The target was a toxin from Burkholderiaceae.

Target sequence: MRATFVELSSFQKYRADYLTDDEYRLLQEDMLANPEMGDVIKGAGGLRKLRFADKRRNKGKRGGLRVIYYYWVGGTQFWTFTLYDKDEMSDLSSAERKTFAEMLQGEIAQRSVR

Starting antibody Fv, with the heavy and light chains each numbered sequentially: VH: QVQLQESGPGLVKPSETLSLTCTVSGFRKGMNIWHWVRQAPGKGLEWLGVIFLWEIPEYNTPFTSRLTISVDTSKNQFSLKLSSVTAADTAVYYCARTKPTGMLHWGQGTLVTVSS VL: EIVLTQSPDFQSVTPKEKVTITCRASQSVESDLHWYQQKPDQSPKLLIKHASTLESGIPSRFSGSGSGTDFTLTINSLEAEDAATYYCQQNYEIPVTFGQGTKLEIK

Modelled complex:
């Protein structure tokens, strides 16, 4: 499968704090193998929450990583919004989910128009 | 672990801009949802606004024309500016972070007095 | 905007008695209603999250109930240290809002 990865600013800013370049490549491989592996976040307009564990033999601090993303089927794209450890956020509130839905709709509008 | 500390001038003259900084101690987070809340002496809590992911501010309606929330990720700081202050803006100002459970984790608070 | 109305605004209470404080939302907040305690010159302290879940480290004499629009904070067998102002808060939607507060005093 061929796809484009579009990093939104929060993911771009923090990715290296959580993932090396090699670990990021493994994350991308997992997403390409199963684009819809993340659970749909209720009320967030189609955003998904992916759990990522680094399969390398390291005793895994990284087993609790979460990635917020959108899979845009029309352009075969992954839009990665942010990432975090499960200890930083377990669930989004209703207000937060609605705000993320608005952010997503803004990105869809920008990228879908002319 | 995460510590929030407000700082800024305790006295601001009427019509000037109130400016506060919240310093975050601890690890940087990719899920960053930061709030400002205030409490006038003897009054209740008033939510001022929030900034999502260091980028997207949302302000309480009465403050949309006077309030700016901004961030400096290199210093782990976020800031509040409230323009054109009056005595009604005298309050303890709190910064806060959304915790993993959706609850607020509060800073210590700092009193700002608006007086000539 | 979701308005939270607490009742009562003020209550003077004898130690060891049961105290009930209510919070009514102008529209449903499901279970996204939380209770805070605030003592003079302190930041608010979380007591109850998601309507009914006791925060870690909070005494079991505190409990919460309700969903939708009607919520209750209960303090069984009030202690002197429970004299404080209590706030409900919703994060169901932005703007985040607080109830006006309920001040408890000890007789």
């Amino acid at each position: 499968m061929r796809a484009t990865f579009v990093e939104l600013s929060s993911f771009q800013k923090y990715r290296a704090d959580y993932l090396t370049d090699d670990e990021y490549r493994l994350l991308q491989e997992d997403m390409l193998a199963n684009p819809e592996m993340g659970d749909v976040i209720k009320g967030a307009g189609g955003l998904r929450k992916l759990r990522f564990a680094d399969k390398r033999r390291n005793k895994g601090k990284r087993g609790g990583l979460r990635v917020i993303y959108y899979y845009w089927v029309g352009g075969t794209q992954f839009w990665t919004f942010t990432l975090y450890d499960k200890d930083e956020m377990s669930d989004l509130s209703s207000a937060e989910r609605k705000t993320f839905a608005e952010m997503l709709q803004g990105e869809i509008a920008q990228r879908s128009v002319r | 672990q995460v510590q929030l500390q407000e700082s800024g001038p305790g006295l601001v003259k009427p019509s000037e801009t109130l400016s506060l900084t919240c310093t975050v101690s601890g690890f940087r987070k990719g899920m960053n949802i930061w709030h400002w809340v205030r409490q006038a002496p003897g009054k209740g809590l008033e939510w001022l606004g929030v900034i999502f992911l260091w980028e997207i501010p949302e302000y309480n309606t009465p403050f949309t024309s006077r309030l700016t929330i901004s961030v400096d990720t290199s210093k782990n700081q976020f800031s509040l500016k409230l323009s054109s202050v009056t005595a009604a803006d005298t309050a303890v100002y709190y910064c806060a972070r959304t915790k993993p459970t959706g609850m607020l984790h509060w800073g210590q608070g700092t009193l700002v007095t608006v007086s000539s | 905007e979701i308005v939270l109305t607490q009742s009562p605004d003020f209550q003077s209470v004898t130690p060891k008695e049961k105290v009930t404080i209510t919070c009514r939302a102008s529209q449903s907040v499901e279970s996204d209603l939380h209770w805070y305690q605030q003592k003079p010159d302190q930041s608010p302290k979380l007591l109850i999250k998601h309507a009914s879940t006791l925060e870690s480290g909070i005494p079991s004499r505190f409990s919460g109930s309700g969903s939708g629009t009607d919520f209750t904070l209960t303090i069984n067998s009030l202690e002197a240290e429970d004299a404080a102002t209590y706030y409900c808060q919703q994060n169901y939607e932005i703007p985040v809002t607080f109830g006006q507060g309920t001040k408890l005093e000890i007789k």

All structures and outcomes here were computed predictions, and none was confirmed by experiment.

## Variant 1: light D32R/N91S

Light Asp32 in CDR-L1 grazed target Ser94, and light Asn91 in CDR-L3 shared a backbone hydrogen bond with target Ala95. With D32R/N91S, predicted affinity fell sharply, and the starting sequence remained the working design. The variant could not be placed reliably on the target, so no contacts explained the loss.

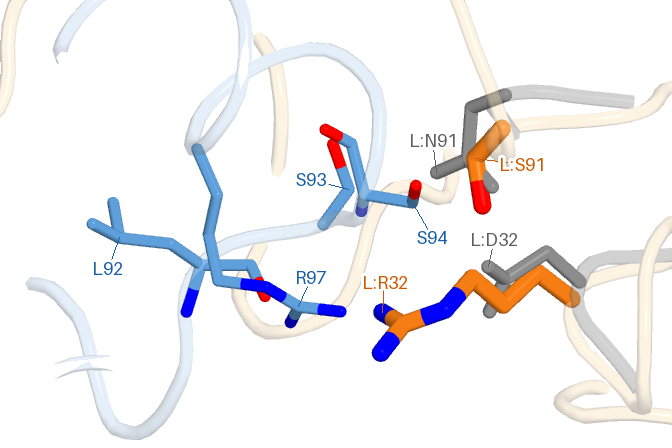
Light D32R/N91S laid onto the earlier pose, with old side chains in gray, new ones in orange and target Leu92, Ser93, Ser94 and Arg97 in blue. Only one of the repeated predictions is pictured each time, with dashes for its possible hydrogen bonds; a bond that most other predictions lack is treated as absent in the text.

## Variant 2: heavy F52S/I56L

In CDR-H2, heavy Phe52 rested against target Glu96 and Thr99, and heavy Ile56 against target Met103. The F52S/I56L variant was expected to be a much weaker binder and was dropped. No dependable pose emerged. Losing the aromatic ring was plausibly more disruptive than exchanging two aliphatic residues, though neither substitution was tested alone.

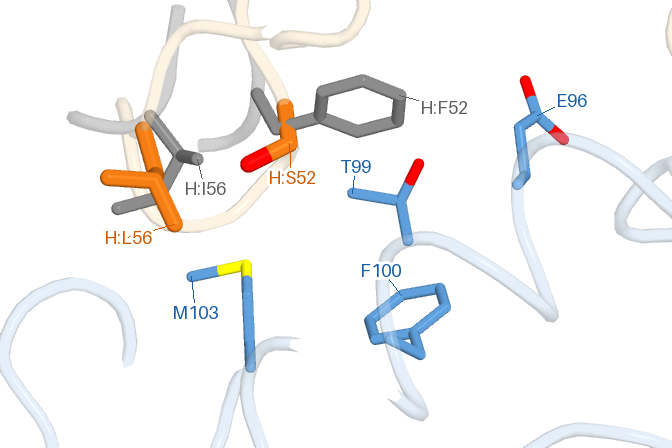
Heavy F52S/I56L beside target Glu96, Thr99, Phe100 and Met103.

## Variant 3: heavy F27N

F27N replaced heavy Phe27, a CDR-H1 residue with no consistent target contact. The variant came out behind in the prediction and was not kept. Its placement was uncertain, but the ring may have supported the loop's shape in a way that a small polar amide could not.

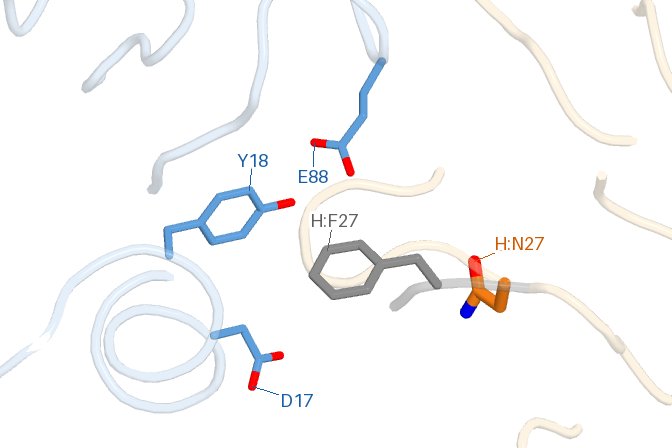
Heavy F27N with target Asp17, Tyr18 and Glu88.

## Variant 4: heavy P100A

Heavy Pro100 in CDR-H3 lay against target Glu88 and Met89, with its backbone hydrogen-bonded to target Ser90. Computed binding went up with P100A, which entered the working design.

Alanine only brushed target Met89 and Ser90. Elsewhere, heavy Arg28 gained a salt bridge to target Asp17 and a hydrogen bond to the backbone of target Lys13, while heavy Leu53 lost contact with target Ser10. Removing proline's backbone constraint may have let the antibody settle differently.

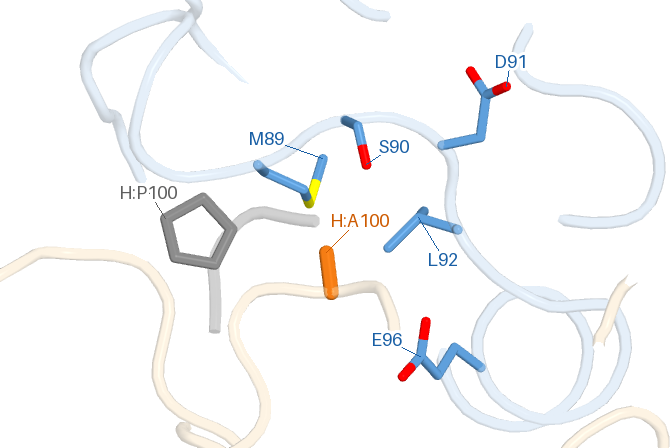
Heavy P100A near target Met89, Ser90 and Asp91, with the old binder laid onto the new pose.

## Variant 5: heavy W54D/A100D

Heavy Trp54 now leaned on target Phe100 and Met103, while heavy Ala100 had only its faint contacts with target Met89 and Ser90. Predicted affinity rose greatly with W54D/A100D, and both substitutions were carried forward.

Heavy Asp54 hydrogen-bonded to target Tyr14, and heavy Asp100 to both the side chain and backbone of target Ser90. Heavy Phe52 and Leu53 picked up target Met103, and light Asn91 regained its backbone bond to target Ala95. Short carboxylates probably suited the nearby hydrogen-bond donors, although each one's share of the gain was unknown.

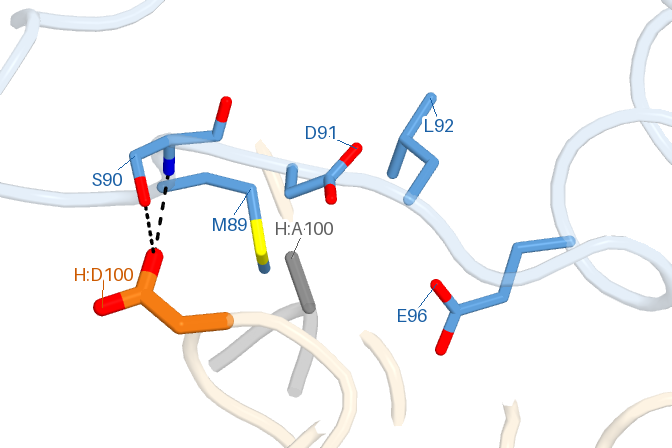
Heavy A100D with target Met89, Ser90 and Asp91.

## Variant 6: heavy R28Y / light D32N

Heavy Arg28 by now only skimmed target Asp17 and Tyr18, whereas light Asp32 sat against target Ser93 and hydrogen-bonded to the Ser94 backbone. R28Y/D32N came out far behind in the prediction and was discarded.

Heavy Tyr28 scarcely reached target Glu88, light Asn32 kept only marginal contact with the two serines, and heavy Phe52 lost target Phe100 and Met103. The neutral amide may have been a poorer acceptor than aspartate, but the bulky tyrosine could also have been responsible.

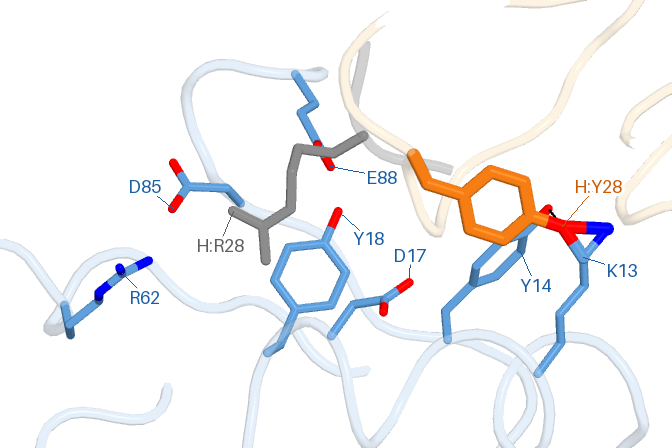
Heavy R28Y among target Tyr14, Asp17, Tyr18 and Glu88.

## Variant 7: heavy G30V/D100M

The backbone of heavy Gly30 in CDR-H1 hydrogen-bonded to target Tyr18 and Thr82, and heavy Asp100 held target Ser90. Computed binding went down steeply with G30V/D100M, leaving the working design unchanged. There was no trustworthy pose to inspect. Branched valine may have crowded the close backbone approach, and methionine lacked the carboxylate that had engaged the serine.

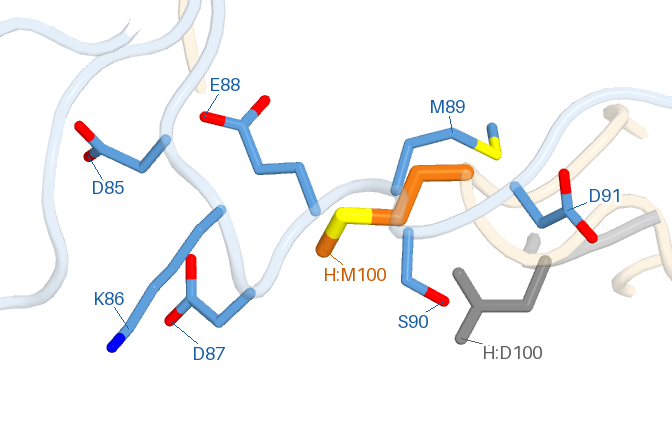
Heavy D100M laid onto the earlier pose, near target Glu88, Met89 and Ser90.

## Variant 8: heavy I56F/T101G

Heavy Ile56 contacted target Met103, and heavy Thr101 in CDR-H3 sat loosely by target Met89, Asp91, Ser93 and Glu96. I56F/T101G left predicted affinity about the same and was not adopted. The phenylalanine spread across target Thr99, Glu102 and Met103, while the glycine just grazed target Asp91. Either both substitutions mattered little or their effects cancelled.

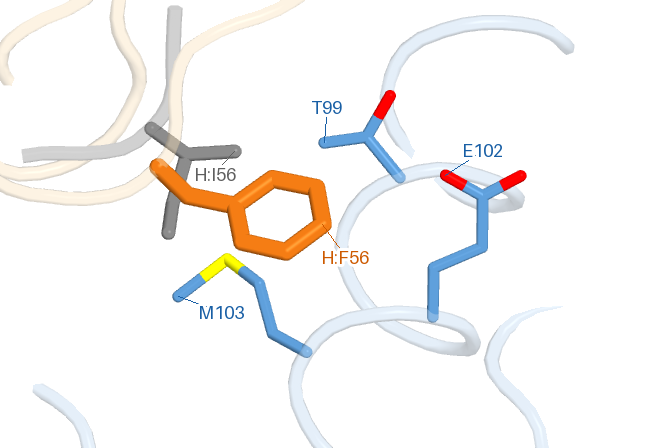
Heavy I56F beside target Thr99, Glu102 and Met103.

## Variant 9: heavy R28N/D54Q

R28N/D54Q replaced heavy Arg28, at the fringe of target Asp17 and Tyr18, and heavy Asp54, hydrogen-bonded to target Tyr14. The variant came out roughly level in the prediction, so the working design stood.

Both new amides hydrogen-bonded to target Tyr14, with heavy Asn28 also lying against it, and the backbone of heavy Thr73 gained a bond to target Lys13. This suggested that the tyrosine could take neutral polar partners as well as a charged one.

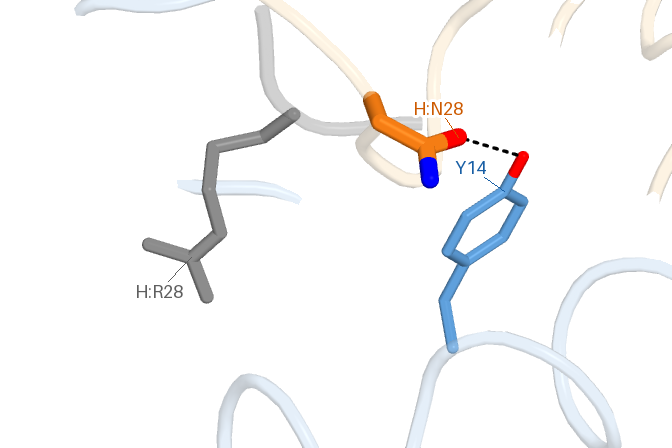
Heavy R28N and target Tyr14, with the old binder laid onto the new pose.

## Variant 10: heavy G30M

G30M alone added a side chain to heavy Gly30, whose backbone bonded to target Tyr18 and Thr82. It was expected to reduce affinity severely and was set aside.

Methionine kept the bond to target Tyr18 and reached target Glu88, but the bond to target Thr82 was gone. Heavy Lys29 also came to rest on target Tyr18. The added bulk probably kept the loop from seating as closely.

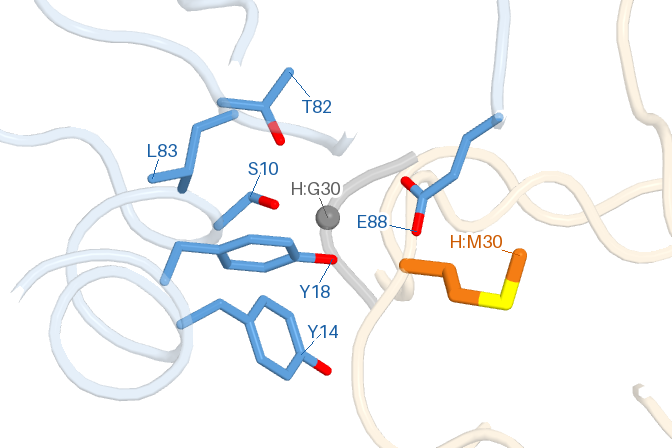
Heavy G30M with target Ser10, Tyr18, Thr82 and Glu88.

## Variant 11: heavy R28D/I56Y

Heavy Arg28 bordered target Asp17 and Tyr18, and heavy Ile56 lay on target Met103. With R28D/I56Y, the antibody was expected to be a far weaker binder, and neither substitution was kept.

Heavy Tyr56 retained the methionine contact and hydrogen-bonded to target Glu107. Around target Tyr18, heavy Asp28 made little contact, heavy Lys29 moved in and heavy Gly30 lost its backbone bond. Since variant 8 had tolerated a ring at heavy position 56, repulsion between the new aspartate and target Asp17 was the likelier, though unisolated, cause.

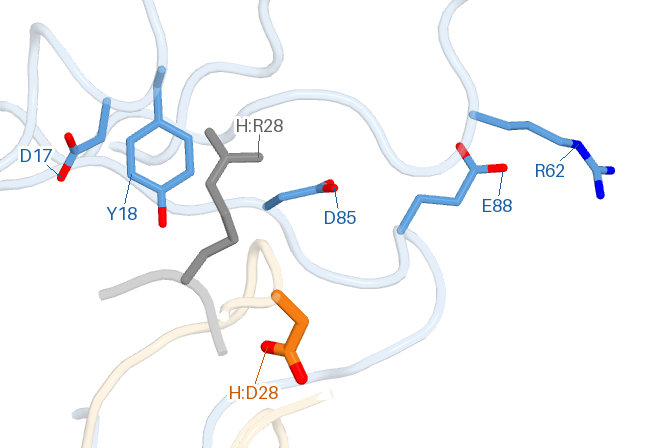
Heavy R28D near target Asp17, Tyr18, Asp85 and Glu88.

## Variant 12: heavy K29G/I56H

Heavy Lys29 made only glancing contact with target Tyr14, Tyr18 and Glu88, while heavy Ile56 still met target Met103. K29G/I56H came out ahead in the prediction and became the working design.

The histidine covered target Thr99 and Met103, and the glycine stayed loosely beside the two tyrosines. Target Glu88 gained packing from heavy Phe27 and a hydrogen bond to its backbone from heavy Arg97. Heavy Asp54 settled against target Tyr14, although heavy Phe52 lost target Met103. A more flexible CDR-H1, the ring's wider coverage or both may have helped.

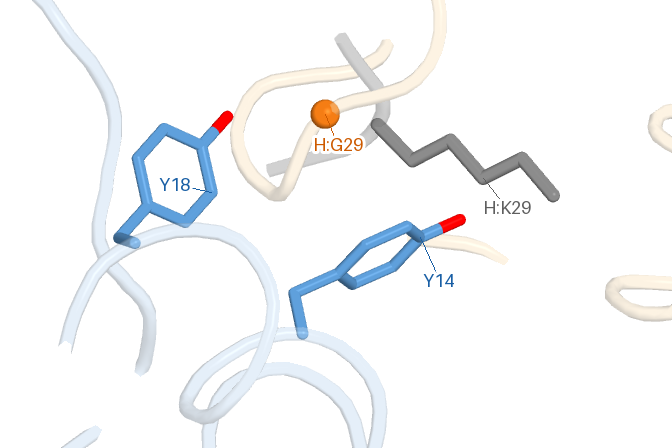
Heavy K29G beside target Tyr14 and Tyr18.

## Variant 13: heavy T98K/K99R

In CDR-H3, heavy Thr98 brushed target Met89 and Glu96, while heavy Lys99 lay along target Glu88 and hydrogen-bonded to the Asp87 backbone. Predicted affinity fell with T98K/K99R, and the pair was dropped.

Heavy Lys98 formed a salt bridge with target Glu96 and a bond to the backbone of target Asp91, but heavy Arg99 made only faint contacts. Heavy Arg97 and Asp100 lost their bonds to the target backbone, and heavy His56 lost target Thr99. The new interactions apparently did not repay the disrupted network.

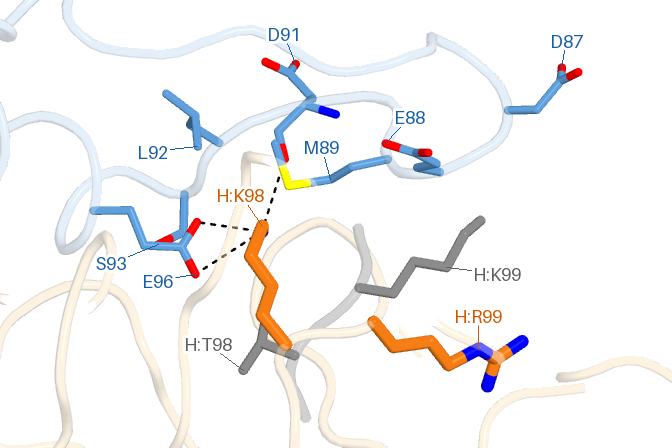
Heavy T98K/K99R with target Asp87, Glu88, Met89, Asp91 and Glu96.

## Variant 14: heavy G30E/E55D

The heavy Gly30 backbone now bonded to target Ser10, Tyr18 and Thr82. Heavy Glu55 hydrogen-bonded to target Ser9 and touched target Met103. Computed binding went far down with G30E/E55D, which was not retained.

Heavy Asp55 hardly reached target Ser9. Heavy Glu30 made extensive contacts, including hydrogen bonds to target Ser10, Thr82 and the backbones of Phe11 and Leu83. These did not explain the outcome, but burying a charge in a tight site may have cost more than the bonds returned.

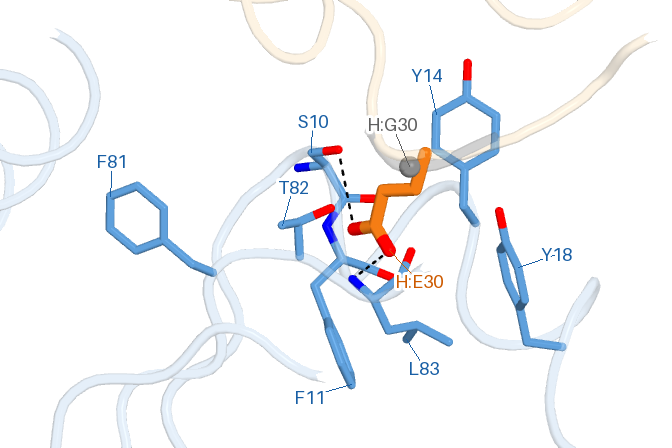
Heavy G30E among target Ser10, Phe11, Tyr18, Thr82 and Leu83.

## Variant 15: heavy E55A

E55A trimmed the heavy Glu55 side chain that met target Ser9 and Met103. Computed binding was essentially unchanged, and the working design kept its glutamate. Alanine had no lasting target contact, so those interactions seemed dispensable. This pointed to heavy G30E as the main liability in variant 14.

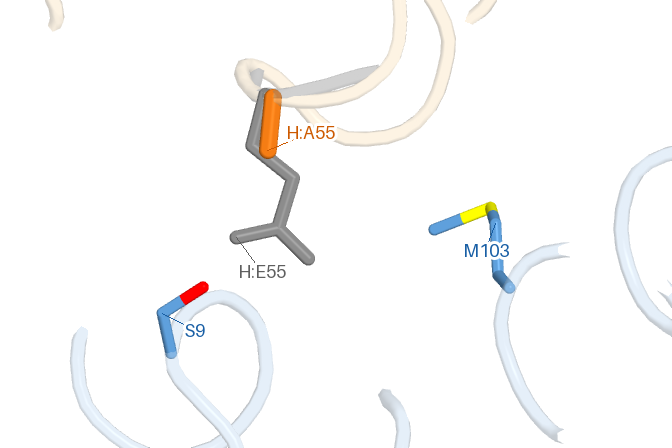
Heavy E55A with target Ser9 and Met103.

## Variant 16: heavy D100R / light Y92H

Heavy Asp100 hydrogen-bonded to target Ser90. Light Tyr92 rested on target Ser94 and bonded through its backbone to that serine and target Ala95. D100R/Y92H was expected to reduce affinity and was discarded.

Heavy Arg100 merely skimmed target Asp87 through Ser90, while light His92 kept the tyrosine's contacts except the hydrogen bond to target Ser94. Heavy Glu55, Arg97 and Thr101 also lost interactions. Despite the nearby acids, a long cation probably fitted less well than a short acceptor, though the histidine may have contributed.

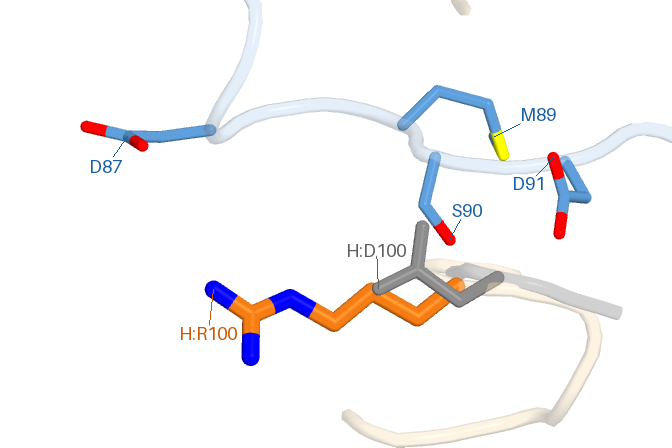
Heavy D100R near target Asp87, Met89, Ser90 and Asp91.

## Variant 17: heavy T101K

Heavy Thr101 now lay against target Asp91, Leu92 and Ser93. Predicted affinity held about steady with T101K, which was not carried forward. Lysine touched the same residues without forming a salt bridge, so its charge seemed to add little.

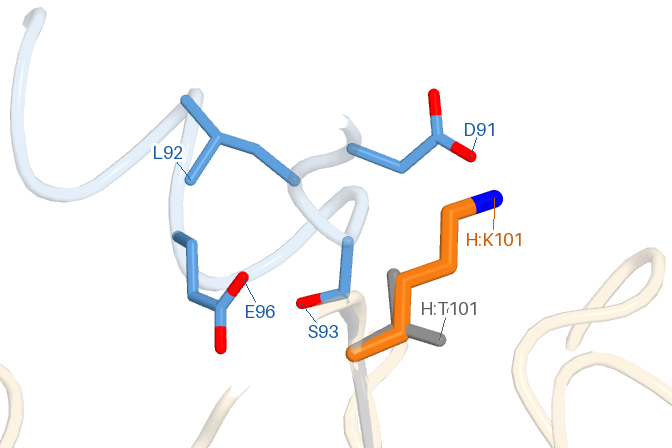
Heavy T101K beside target Asp91, Leu92, Ser93 and Glu96.

## The final design and what the predictions favored

The best design was variant 12, which differed from the start by heavy K29G/W54D/I56H/P100D and was expected to be a much stronger binder, with a confidently modelled interface.

Final sequence: VH: QVQLQESGPGLVKPSETLSLTCTVSGFRGGMNIWHWVRQAPGKGLEWLGVIFLDEHPEYNTPFTSRLTISVDTSKNQFSLKLSSVTAADTAVYYCARTKDTGMLHWGQGTLVTVSS VL: EIVLTQSPDFQSVTPKEKVTITCRASQSVESDLHWYQQKPDQSPKLLIKHASTLESGIPSRFSGSGSGTDFTLTINSLEAEDAATYYCQQNYEIPVTFGQGTKLEIK

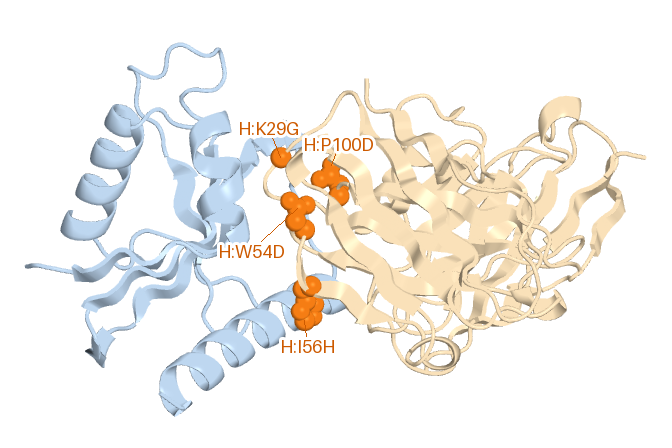
The final complex, with the target in pale blue, the binder in pale orange and side chains that differ from the start as orange spheres.

The predictions favored glycine at heavy position 30, where the backbone met target Ser10, Tyr18 and Thr82. Nearby, they favored keeping hydrophobic coverage: heavy Met31, Phe52 and Leu53 gathered around target Phe100, with a histidine ring at heavy 56 over target Thr99 and Met103. Polar side chains suited heavy 54, facing target Tyr14, and a short acceptor suited heavy 100, facing target Ser90. Heavy Arg97 and Lys99 and light Asp32, Asn91 and Tyr92 completed the hydrogen bonding along the target backbone from Asp87 to Ala95. Heavy positions 55 and 101 were more forgiving.

The clearest things to avoid were a side chain at heavy 30 and loss of the ring at heavy 27. Paired substitutions also argued, less directly, against an acid at heavy 28, a small residue at heavy 52, long side chains at heavy 100 and replacement of light Asp32. Overall, the predictions favored a close backbone fit over extra contacts made at its expense.